Edits to a minibinder against an Lrp/AsnC ligand binding domain

The starting design was an 83-residue helical minibinder, modelled with its first and third helices lying across the target's beta strands. The target was an Lrp/AsnC ligand binding domain-containing protein from unclassified Theionarchaea, and the sequence used may represent a single domain of it. All structures and binding outcomes described here were computed, and none was measured.

Target sequence: MLAFLLLVCEPGTEKELVKDLQHYEEITEMFVLYGEYDVVGKVEAPDLDRLNELIFEVRQHRNIRMTRTLIVMEG

Starting design: SNSSEVIQFVLSLWKKAKENGEDFAALIEANRDKIKELLREEGPEAEEEKQVLLILAAVLVKDNPELAQEVREILEEIYEEAQ

Along binder helix 3, V52, I55, L56, V59 and L60 covered a largely hydrophobic patch formed by target F4, L6, F31, L33, Y37, V40 and L70. Charged residues flanked this stretch, with binder E48 and E49 pairing with target R68 at one end and binder K62 with target E29 at the other. Helix 1 and the loop before it ran beside the target's C-terminal segment. Each mutant was made from and compared with the working design, meaning the best design up to that point.

The double mutant E49N/V52E ranked far worse than the starting design. Binder E49 had formed a salt bridge with target R68, and binder V52 had rested against target L6. The mutant could not be placed reliably on the target, so its contacts were unknown. Removing a charge pair and pushing a carboxylate into a hydrophobic patch could both have been costly, but this mutant did not separate the two effects.

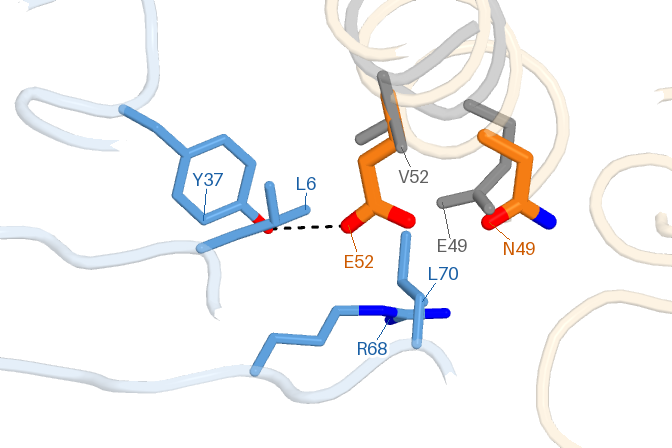
The E49N/V52E edits beside target L6, Y37, R68 and L70, with old side chains in gray, new ones in orange and target residues in blue. Only one of the repeated predictions is pictured each time, with dashes for its possible hydrogen bonds; the description keeps to bonds found in a majority of the models.

With K62E, in the loop after binder helix 3, predicted affinity was lower. The lysine had lain against target E29 and F31 and formed a salt bridge with E29. The glutamate still touched F31 but put a negative charge next to E29, so an attraction had probably become a repulsion.

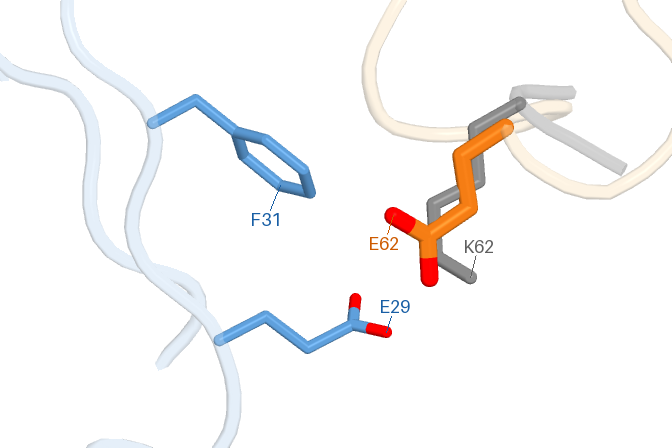
The K62E edit with target E29 and F31.

K62R left the ranking essentially unchanged. Arginine preserved both the salt bridge to target E29 and the contact with target F31, although binder I7 lost its contact with target L70 elsewhere. Taken with the glutamate result, this suggested that positive charge mattered more at position 62 than which side chain supplied it. The working design retained lysine.

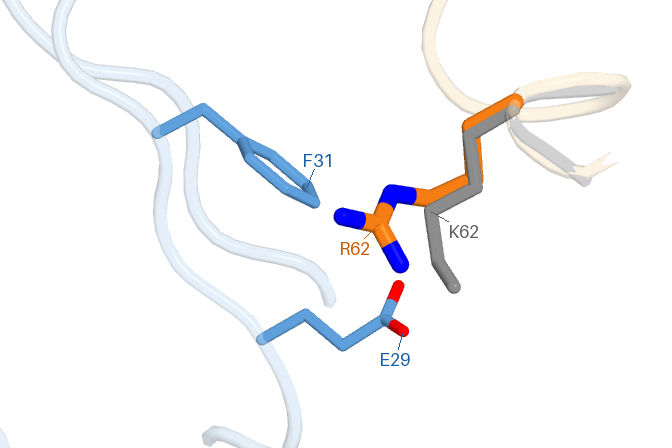
The K62R edit with target E29 and F31.

V52S, in helix 3, was computed to be highly unfavorable. Valine had made a nonpolar contact with target L6, whereas the serine mutant yielded no dependable model of the complex. Serine is smaller and polar, and it probably could neither cover the leucine nor find a partner for its hydroxyl. As a single edit, it showed that position 52 was sensitive on its own.

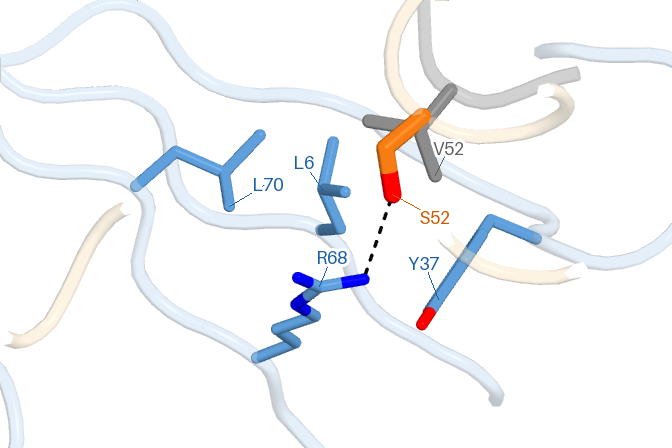
The V52S edit among target L6, Y37, R68 and L70.

S3N/K18E ranked better and became the working design. In the binder's N-terminal loop, S3 had only grazed target residues R68 to I71. The asparagine settled against target L70 and I71 and hydrogen bonded to the I71 backbone, a natural role for an amide beside a strand. Binder position 18, in helix 1, had no persistent target contact as either lysine or glutamate. The contacts made S3N the likelier contributor, but neither edit was tested alone, and both were carried forward.

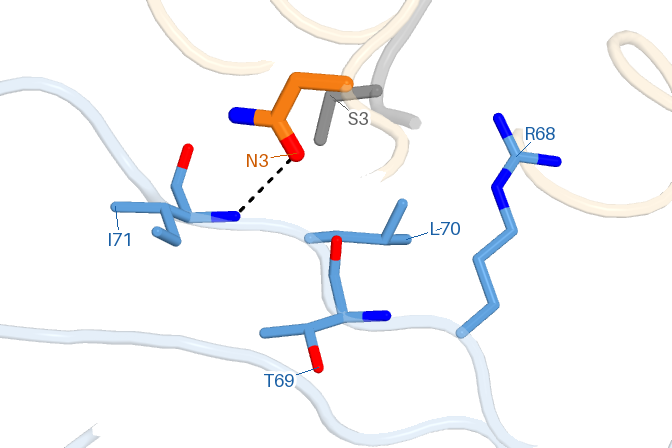
The S3N edit alongside target R68, T69, L70 and I71.

With V59M, in helix 3, the modelled interaction got stronger, and the edit was kept. Valine had touched target F4 and F31, and methionine held those contacts while also reaching target V40. Its longer, flexible side chain probably filled the space beside the aromatic rings more completely. Other parts of the interface shifted too. Binder K15 gained a hydrogen bond to the backbone of target V72, and binder V52 met target R68 and L70, while binder N3, Q8 and W14 lost contact with target L70, M73 and L2, respectively.

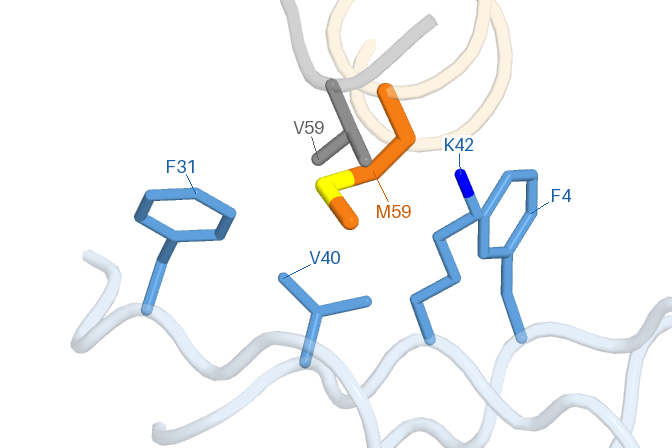
The V59M edit with target F4, F31, V40 and K42.

M59S, at the same position, gave a much lower predicted affinity. Serine touched only target F4, giving up F31 and V40. The contacts that binder K15 and V52 had just gained also disappeared, although binder N3 and W14 returned to target L70 and L2. The results for serine, valine and methionine together suggested that this site rewarded a nonpolar side chain with enough reach to cover it.

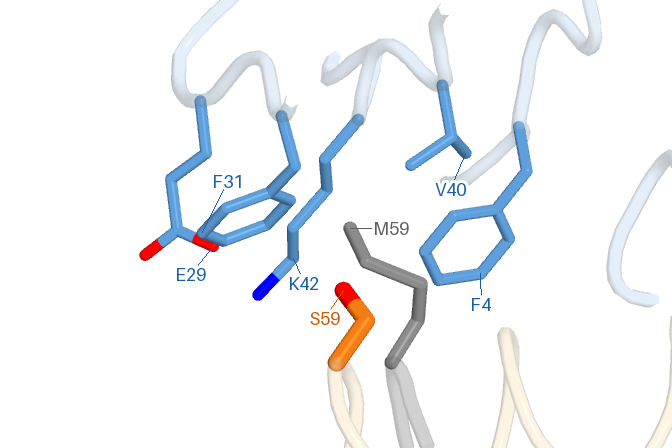
The M59S edit with target F4, E29, F31, V40 and K42.

I7V, in helix 1, was computed to be favorable and joined the working design. By this stage the isoleucine made only glancing contact with target R68 and L70, and the slightly smaller valine did the same. The contacts did not explain the gain.

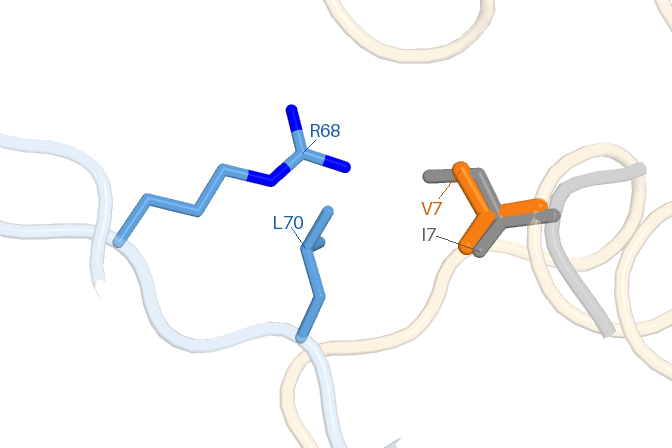
The I7V edit near target R68 and L70.

L56S/L60Y, a pair of edits in helix 3, ranked far below the working design. Binder L56 had sat against target F4 and L70, with binder L60 also touching F4, and no trustworthy arrangement emerged for the mutant. Serine may have left a gap in the hydrophobic interface, and tyrosine may have been too bulky for its site. The loss could not be assigned to either edit.

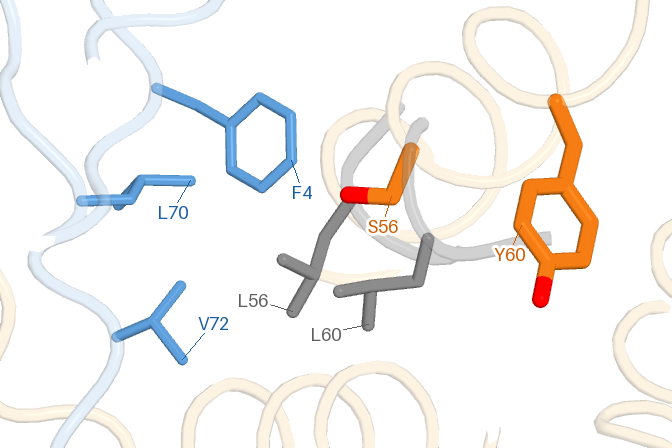
The L56S/L60Y edits with target F4, L70 and V72.

For V52F, predicted affinity was far lower. In the working design, the valine was nestled among target L6, Y37, R68 and L70, but with phenylalanine the binder's position became uncertain. Because the edit preserved hydrophobic character, the likely difficulty was fitting an aromatic ring into a space that suited valine.

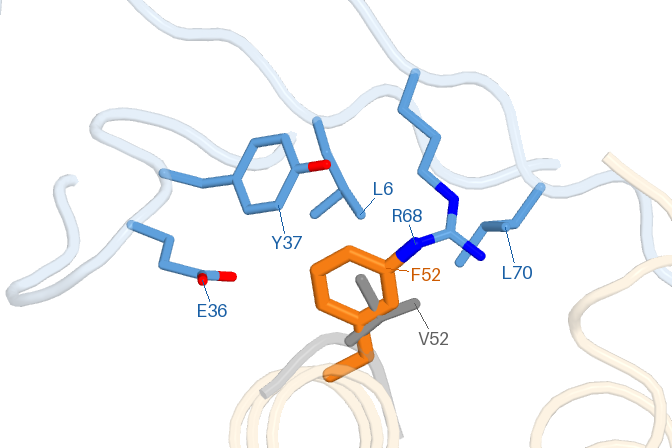
The V52F edit among target L6, E36, Y37, R68 and L70.

E48M/L56E made the modelled interaction much weaker. Binder E48, in helix 3, had formed a hydrogen bond with target Y37 and a salt bridge with target R68, while lying close to the like charge of target E36. Methionine would remove that repulsion but forfeit the polar bonds, and glutamate at position 56 would bring a charge against target F4 and L70. These remained inferences, since the mutant had no reliable placement and the edits came together.

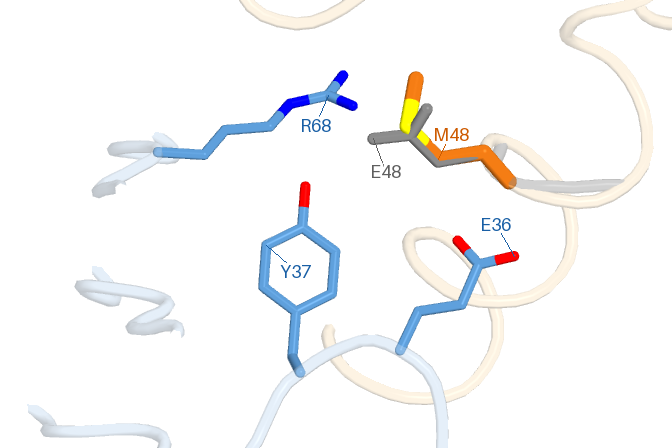
The E48M edit, laid onto the earlier design's pose, with target E36, Y37 and R68.

I55L, in helix 3, ranked far worse. The binder's isoleucine had fitted against target L6, L33, Y37 and V40, and the leucine mutant could not be positioned with any certainty. The two side chains are alike in size and hydrophobicity but branch at different carbons, so this site probably depended on shape.

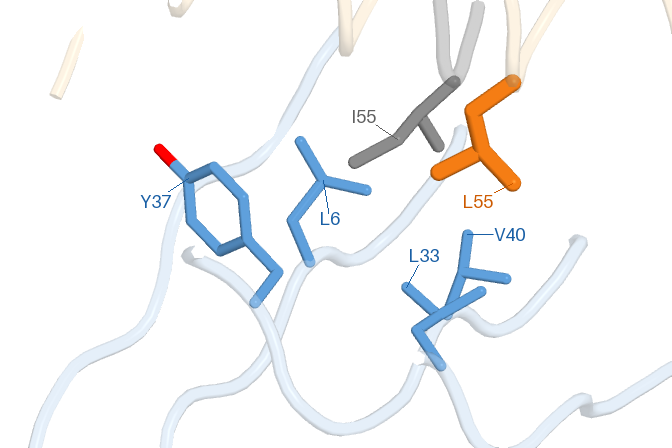
The I55L edit among target L6, L33, Y37 and V40.

For N2Y, in the binder's N-terminal loop, predicted affinity was higher, and the mutant became the working design. The asparagine had by then only brushed target R68. Tyrosine lay against target L48, T69 and I71 and hydrogen bonded to target N52, spanning a strand and a neighboring helix. A broad ring tipped with a hydroxyl appeared to suit this partly nonpolar, partly polar surface. Elsewhere, binder K62 fitted less closely against target E29 but kept its salt bridge.

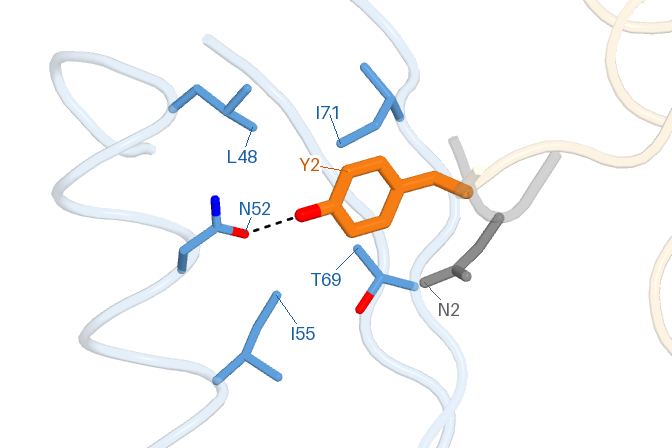
The N2Y edit with target L48, N52, I55, T69 and I71.

L56E, made alone this time, was computed to be strongly unfavorable. Leucine had covered target F4 and L70, while the glutamate mutant gave no dependable complex. Burying a charge against those nonpolar residues was the probable cost. This edit could have accounted for the earlier E48M/L56E result by itself, leaving the effect of E48M unknown.

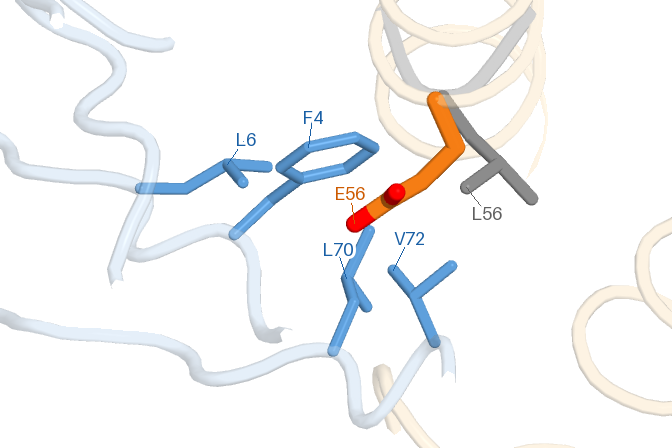
The L56E edit, laid onto the earlier design's pose, with target F4, L6, L70 and V72.

With V52L, the modelled interaction got much weaker. Leucine kept valine's contacts with target Y37 and R68 but lost those with L6 and L70. One extra carbon and a different branch point apparently kept the side chain from seating against the strands, consistent with a close fit around valine.

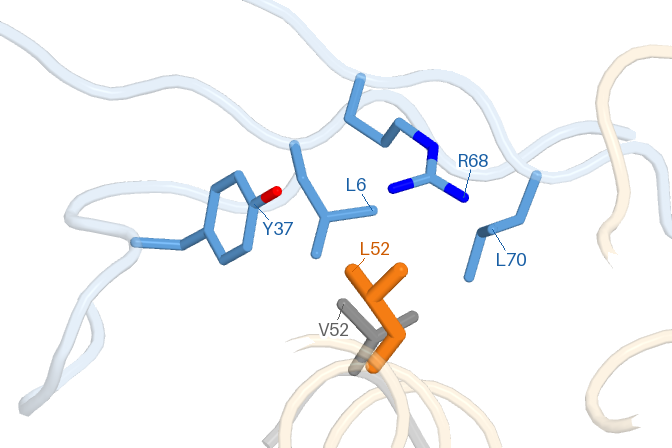
The V52L edit among target L6, Y37, R68 and L70.

E49Q, in helix 3, lowered predicted affinity sharply. The glutamate's salt bridge to target R68 became a hydrogen bond from the neutral amide. Binder V52 also lost contact with target Y37 and R68, and binder K15 lost its bond to the target V72 backbone. Gains from binder N3 to target L70 and from binder Q8 to the backbone of target I71 and M73 did not compensate. Since glutamine closely matches glutamate in shape, the missing charge was the likely cause.

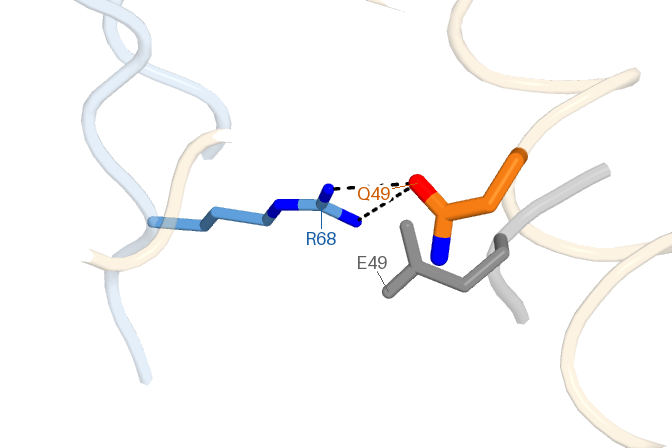
The E49Q edit with target R68.

The best design overall carried N2Y/S3N/I7V/K18E/V59M. It ranked far better than the starting design, and its interface was predicted with confidence.

Final design: SYNSEVVQFVLSLWKKAEENGEDFAALIEANRDKIKELLREEGPEAEEEKQVLLILAAMLVKDNPELAQEVREILEEIYEEAQ

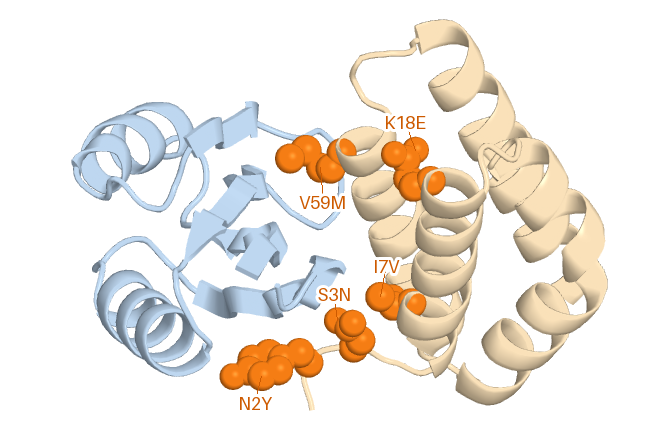
The whole final complex, with the target in pale blue, the binder in pale orange and the side chains that differ from the start as orange spheres.

Against this target, the predictions favored a closely fitted nonpolar face on binder helix 3, with valine at 52, isoleucine at 55, leucine at 56 and the longer methionine at 59. Beside that face, they favored a negative charge at binder position 49 for target R68 and a positive one, lysine or arginine, at 62 for target E29. Binder E48 and L60 also contacted the target but were never edited alone. In the binder's N-terminal region, tyrosine at 2 and valine at 7 were preferred, and asparagine at 3 added a backbone hydrogen bond, though its benefit was not separated from K18E. The predictions argued against small polar or charged side chains in the hydrophobic patch, against neutralizing position 49 or reversing the charge at 62, and against even conservative changes of size or branching at 52 and 55.